# Substitutions in a nanobody designed against a sigma factor domain protein

The target is an RNA polymerase sigma factor 70 region 4 type 2 domain-containing protein from Erysipelotrichales.

Target sequence: MEWREEKILVKGIFEEKRSLDGIILLFRNIDQKTLLNSQIALIERHKNLEIIIETCLSALGKQEQKIIKLSYNEGLTNYNLSEALNISERSVATYKRDATIKFAKMIKIFLGLLD

Starting nanobody, numbered sequentially along its chain: EVQLLESGGGEVQPGGSLRLSCAASGFPISKYPMSWYRQAPGKQREWVSVINKKGQIGYAESVKGRFTISRDNAKNTLYLQMSSLRAEDTAVYYCARIQLLSSGGPLFSWGQGTLVTVKP

This is the structural model for those sequences.
Amino acid sequence: MEWREEKILVKGIFEEKRSLDGIILLFRNIDQKTLLNSQIALIERHKNLEIIIETCLSALGKQEQKIIKLSYNEGLTNYNLSEALNISERSVATYKRDATIKFAKMIKIFLGLLD
Amino acid sequence: EVQLLESGGGEVQPGGSLRLSCAASGFPISKYPMSWYRQAPGKQREWVSVINKKGQIGYAESVKGRFTISRDNAKNTLYLQMSSLRAEDTAVYYCARIQLLSSGGPLFSWGQGTLVTVKP
């Protein structure tokens, strides 16, 4: 509950990134000289979103990075994470909350949104 | 026109220090998130540090405690003080301005970079 705003922000960023992943795969076999301006804009948007995600991840420890990627990019449940990381579901819940708050704070600092 | 000019790179021994500068023109650095990135040969560009318009600062975990970002708004210049340098810090260092566009994601403006070499 205390981190609901942070969770929504992080979830939204990864949802847009995954949507763009799917879209730009359709462009990979197209000659770059024949791409439409709208297709080029989507490629640039995807590239910049990847930079922001990697930037904010690099402020976190390696286990925190794994938790963020597995939770929000791969969609793993807390049970799945507990098995992948060999820790309890309670520990996963704590680590996921703390990593999400840290990641959201970095997004806000980088975009100038933190009060 | 937006321009970012990095300087201060060079060769240094392990454990040494360098101070990088990024002279900005065409915009006030006080109004945008300003950042340092680096790119080692054969690797992807990676983030180093950021300072936003409110003066809030972030660092990549790999440089925390060794590097200090700062700015001088009167000189319109961004700085990176690097200390306790290691061989893995060898890279071209880039200054970046980040702008959030209302109709899209962030827009990056990059400098040309300055080379830092930490001898093995």

All structures and binding outcomes here are computed, and none has been checked by experiment.

## Step 1. N52M

What happens when methionine replaces Asn52 in the binder's CDR2 loop?

Prediction: N52M is expected to reduce affinity. Asn52 rests against target Ile109 and hydrogen bonds to its backbone. With methionine, the binder cannot be placed reliably on the target. Losing the short polar side chain that makes this bond is a plausible cause.

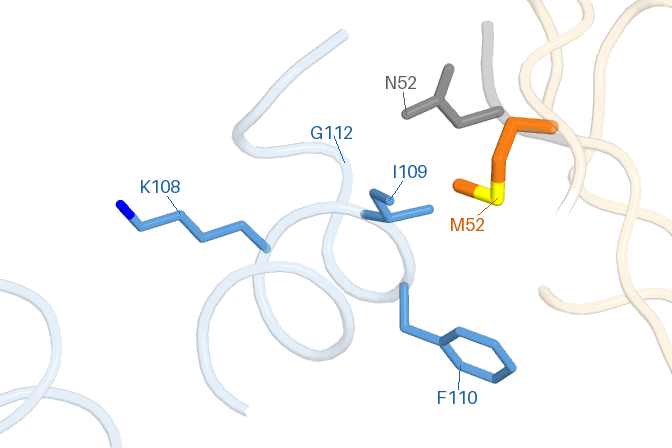
N52M near target Ile109 and Phe110, with the old side chain gray, the new one orange and target residues blue. Throughout, dashed lines are the polar contacts of just the one model drawn; the text goes by what most predictions agree on, which may be fewer bonds.

## Step 2. G105Q

How does glutamine compare with Gly105 in the binder's CDR3?

Prediction: G105Q ranks about level with the starting design and is not kept. Glycine only grazes target Arg45, and glutamine does no more despite its length.

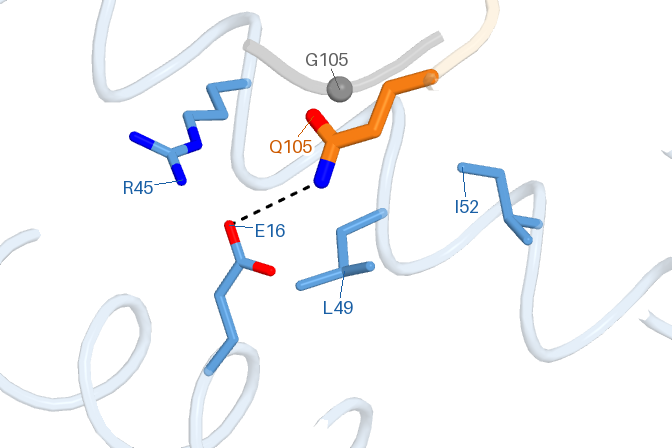
G105Q with target Arg45, Leu49 and Ile52.

## Step 3. Q56G

What if Gln56 in the binder's CDR2 becomes glycine?

Prediction: Q56G is expected to leave affinity about unchanged, so Gln56 stays. Glutamine lies against target Leu114, whereas glycine just brushes target Ile109. The Leu114 contact appears to contribute little.

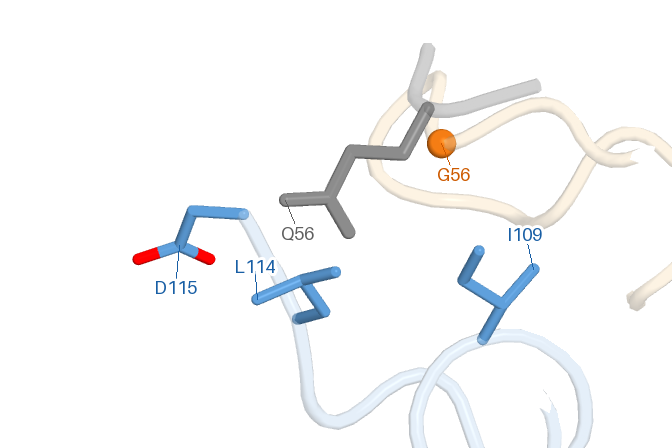
Q56G with target Ile109, Leu114 and Asp115.

## Step 4. V50M

How does the binder fare with methionine in place of Val50 in CDR2?

Prediction: The V50M design is predicted to bind more weakly. Valine sits against target Phe110, while the methionine variant yields no dependable model of the complex. Both side chains are hydrophobic, so length or shape may be the problem.

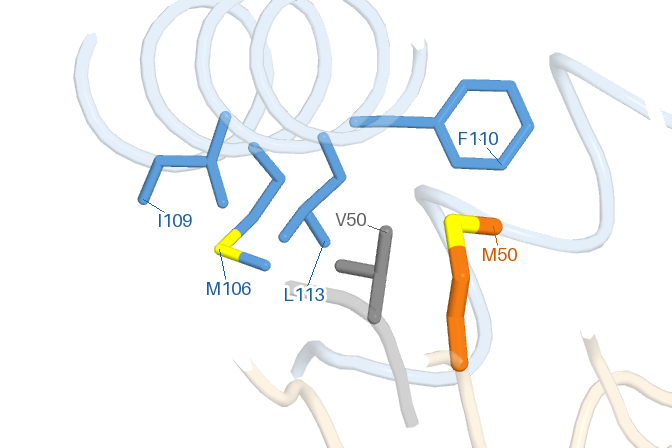
V50M with target Met106, Ile109 and Phe110.

## Step 5. G58W

What does tryptophan do in place of the binder's Gly58 in CDR2?

Prediction: G58W is computed to be unfavorable. Glycine has no consistent contact with the target, and with tryptophan the binding arrangement becomes uncertain. The large, rigid ring may be hard to accommodate, though no modelled contact shows this.

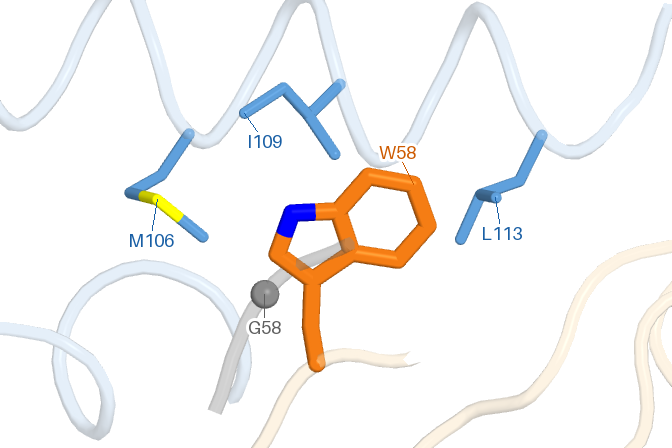
G58W with target Met106, Ile109 and Leu113.

## Step 6. V50Y

What if binder Val50 becomes tyrosine?

Prediction: V50Y ranks lower than the starting design. Valine touches target Phe110, but no convincing complex emerges with tyrosine. Since methionine also ranks lower, the space beside Phe110 probably suits a compact side chain.

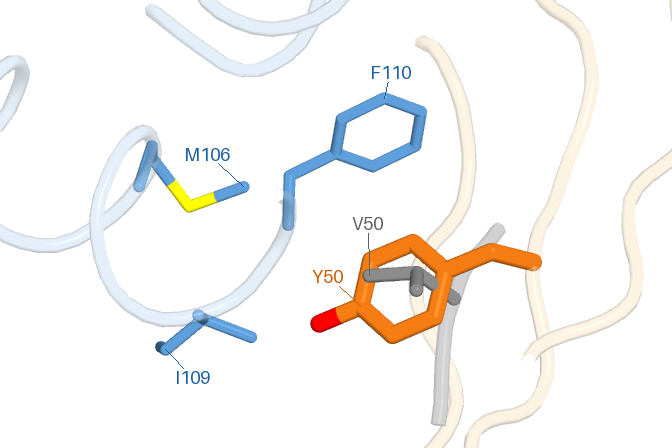
V50Y with target Met106, Ile109 and Phe110.

## Step 7. N52W

How does tryptophan compare with the binder's Asn52?

Prediction: N52W is expected to hurt. Asparagine hydrogen bonds to the backbone of target Ile109, whereas tryptophan leaves the binder's placement unresolved. Together with N52M, this suggests that the site prefers a small polar group to hydrophobic bulk.

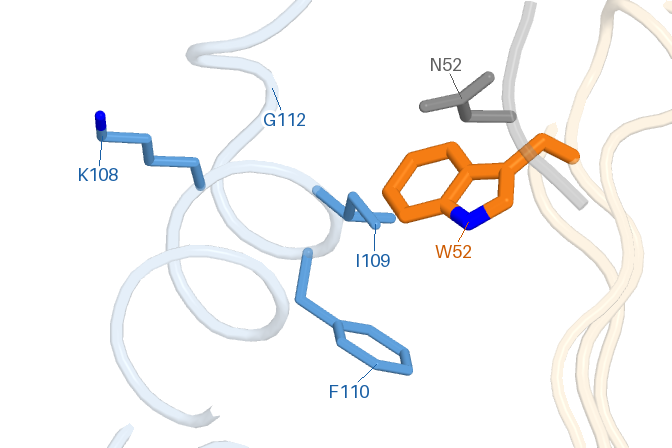
N52W with target Ile109, Phe110 and Gly112.

## Step 8. G105A

What follows from changing binder Gly105 to alanine?

Prediction: G105A is computed to be roughly neutral and is not carried forward. Alanine meets target Arg45 more fully than glycine does, while binder Asn52 loses its packing against target Ile109. These changes may offset each other, or position 105 may simply matter little, as G105Q also suggests.

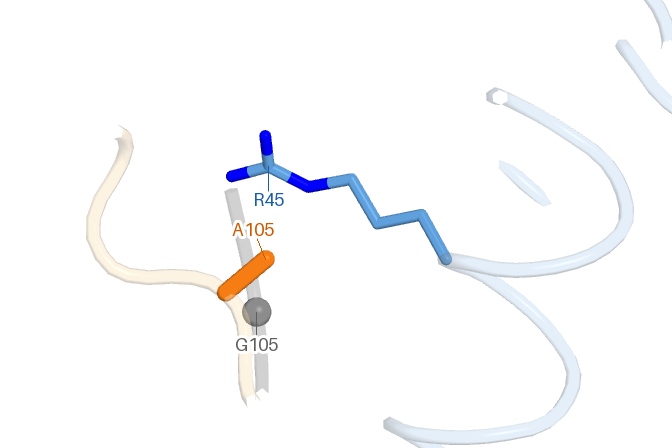
G105A with target Arg45.

## Step 9. P33T

What happens when threonine replaces Pro33 in the binder's CDR1?

Prediction: P33T is expected to enhance affinity greatly, and this becomes the best design so far. Proline rests against target Phe110. Threonine keeps that contact and adds a hydrogen bond to the Phe110 backbone.

Phe110 lies near the end of a helix, where backbone carbonyls often lack partners within the helix. A small side chain with a hydroxyl can supply such a partner, which proline cannot, and this probably underlies the gain.

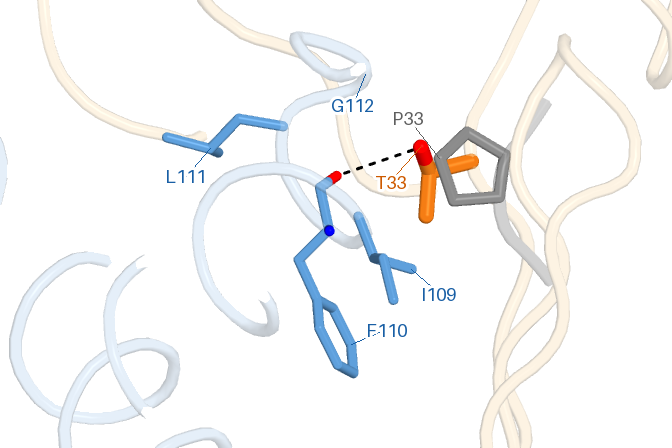
P33T with target Ile109, Phe110 and Leu111.

## Step 10. F108D

With Thr33 in place, what if Phe108 in the binder's CDR3 becomes aspartate?

Prediction: The F108D design is predicted to bind far more weakly than the best design so far. The phenylalanine ring covers target Asn48, Ile51 and Ile52, while aspartate makes no lasting contact. A short, charged side chain seems poorly matched to this largely hydrophobic stretch of helix.

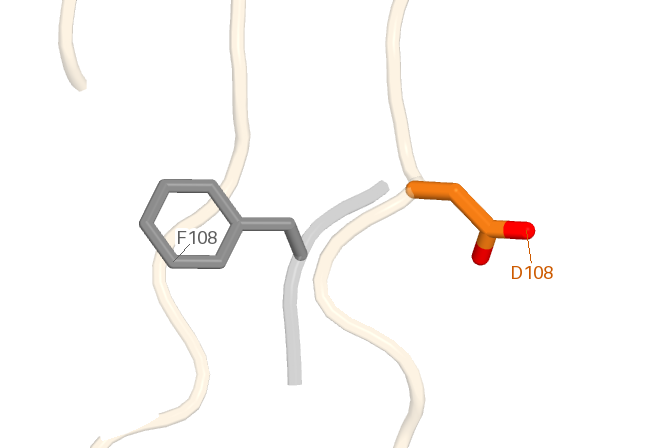
F108D, with the previous binder overlaid on the new pose and no target residue drawn.

## Step 11. T33V

How does valine compare with the binder's Thr33?

Prediction: T33V ranks far lower. Threonine both touches target Phe110 and bonds to its backbone, whereas valine gives no trustworthy bound structure. Valine has nearly the same shape, with a methyl in place of the hydroxyl, so the comparison points to the hydrogen bond as the source of threonine's advantage.

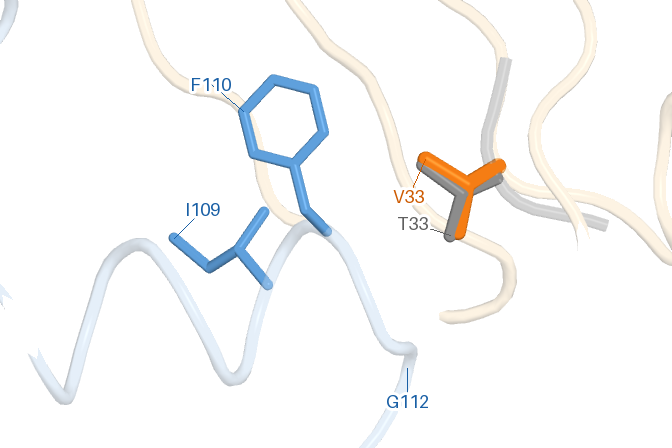
T33V with target Ile109, Phe110 and Gly112.

## Step 12. G104P

What does proline do in place of Gly104 in the binder's CDR3?

Prediction: G104P is expected to reduce affinity. The glycine backbone hydrogen bonds to target Arg45, while proline lies against target Ala41 instead. Proline restricts backbone shape and has no amide hydrogen, and either feature could explain the missing bond.

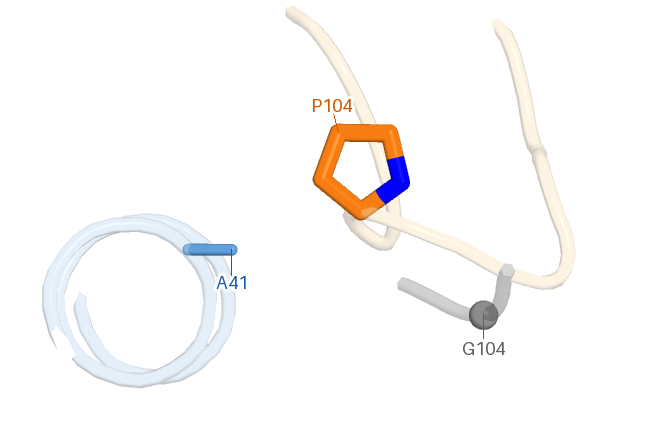
G104P with target Ala41, the previous binder overlaid on the new pose.

## Step 13. Q56Y

What if binder Gln56 becomes tyrosine?

Prediction: Q56Y ranks about the same as the best design so far and is not adopted. Tyrosine keeps glutamine's contact with target Leu114 and also reaches target Ile109, while binder Lys54 gains packing against target Asp115. More contact need not mean a better design. With glycine also neutral, position 56 looks tolerant.

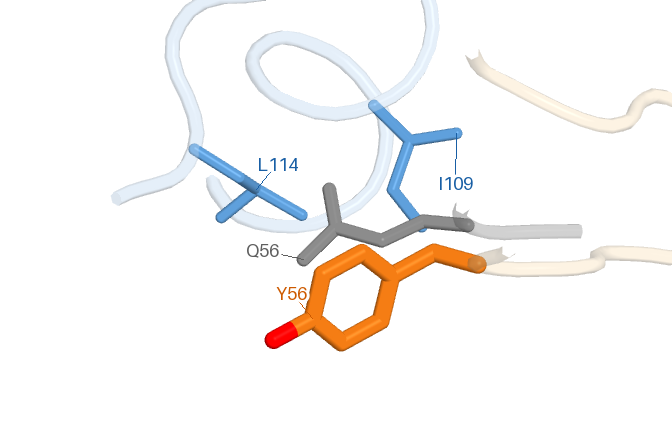
Q56Y with target Ile109 and Leu114.

## Step 14. S35M

How does the binder fare with methionine replacing Ser35 in CDR1?

Prediction: S35M is computed to be unfavorable. Serine scarcely reaches target Phe110, and methionine presses against it. Meanwhile binder Ile98 loses its own contact with Phe110 and meets target Ile52. Methionine may be displacing a neighbor that already serves this spot well.

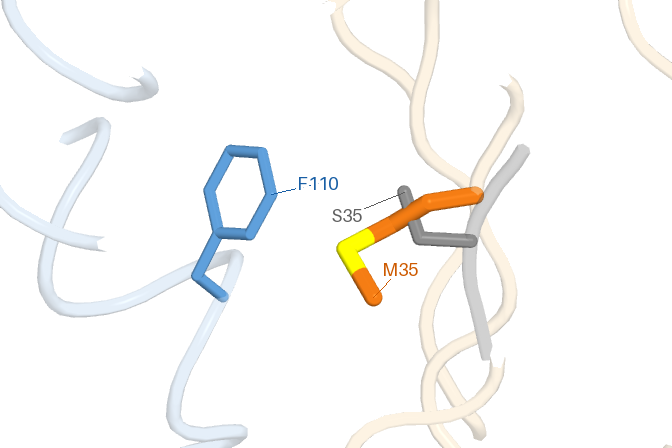
S35M with target Phe110.

## Step 15. G58Q

What happens when binder Gly58 becomes glutamine?

Prediction: G58Q is expected to help, making P33T/G58Q the best design so far. Where glycine has no regular partner, glutamine lies against target Met106 and Ile109. Its slim, flexible side chain can offer methylene groups to these hydrophobic residues, presumably fitting where the tryptophan of step 5 does not.

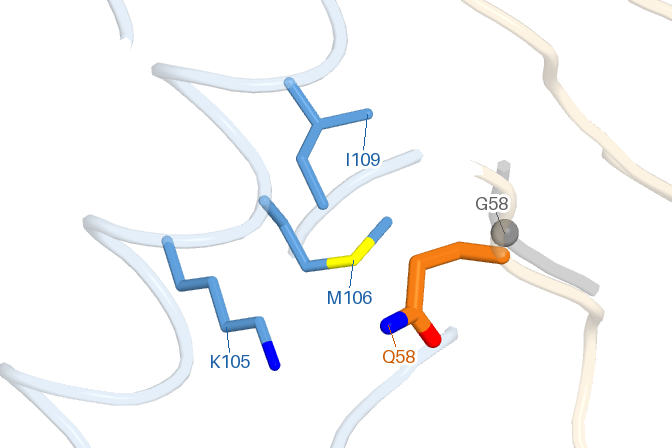
G58Q with target Lys105, Met106 and Ile109.

## Step 16. I98F

How does phenylalanine compare with Ile98 in the binder's CDR3?

Prediction: With I98F the binder is predicted to bind more tightly, and the substitution is carried forward. Isoleucine touches target Phe110, while the larger ring spans target Ile52, Phe110 and Leu111. It probably fills the hydrophobic space between these helical segments more completely.

Other shifts may contribute. Binder Lys54 and Gln56 gain hydrogen bonds to the backbones of target Gly112 and Leu114, respectively. The backbone bond to target Asn48 passes from binder Pro106 to Phe108, and binder Trp47 loses its packing against target Ala59 and Phe110.

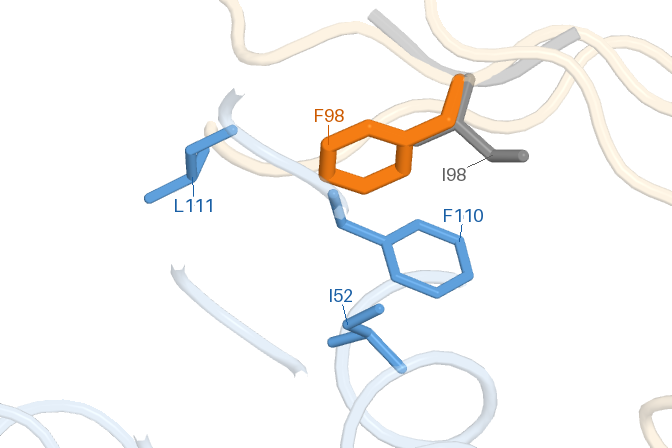
I98F with target Ile52, Phe110 and Leu111.

## Step 17. F108V

What if binder Phe108 becomes valine?

Prediction: F108V ranks lower than the best design so far, so Phe108 stays. The ring now touches target Asn48, Ile51, Ile52 and Phe110. Valine retains only the packing against Asn48, and the backbone bond to that residue returns to binder Pro106.

Nearby, binder Phe98 trades target Leu111 for Ile51, binder Ser103 loses its backbone bond to target Arg45, and Pro106 no longer meets target Leu49. Alongside F108D, this suggests that the position needs reach as well as hydrophobic character.

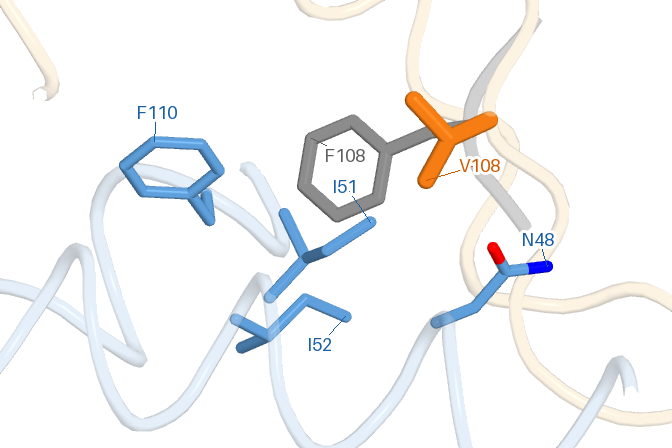
F108V with target Asn48, Ile51, Ile52 and Phe110.

## The resulting design

The best design overall is P33T/G58Q/I98F. It ranks far higher than the start, and its interface is predicted with confidence.

Final sequence: EVQLLESGGGEVQPGGSLRLSCAASGFPISKYTMSWYRQAPGKQREWVSVINKKGQIQYAESVKGRFTISRDNAKNTLYLQMSSLRAEDTAVYYCARFQLLSSGGPLFSWGQGTLVTVKP

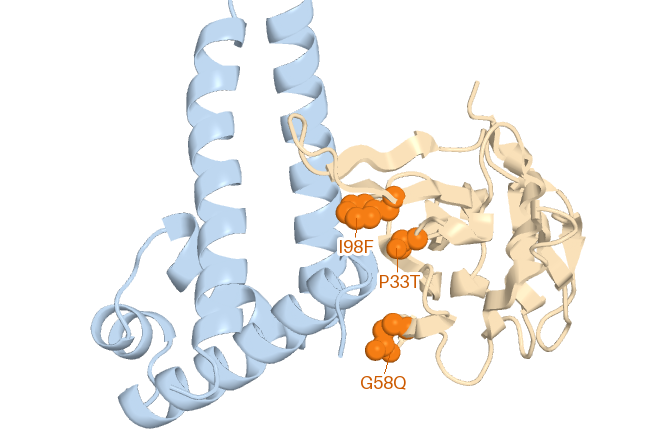
The final complex, with the target pale blue, the binder pale orange and the P33T/G58Q/I98F side chains as orange spheres.

## What this target wants from a binder

The predictions favor covering the hydrophobic surface around target Ile51, Ile52, Phe110 and Leu111 with aromatic rings at binder positions 98 and 108. Compact Val50 suits the space beside Phe110, and flexible Gln58 reaches target Met106. Binder Tyr37, Trp47, Leu100, Pro106 and Trp110 add further packing, though no step tests them.

They also favor small polar side chains that hydrogen bond to the target backbone near the end of its last helix. Binder Thr33, bonding to Phe110, brings the largest predicted gain, and binder Asn52 plays a similar role at Ile109.

The changes to avoid, by these predictions, are removing those polar groups, adding bulk at binder positions 35 or 50, placing tryptophan at 58 or proline at 104, and putting a small or negatively charged residue at 108. The substitutions tried at binder positions 56 and 105 make little computed difference.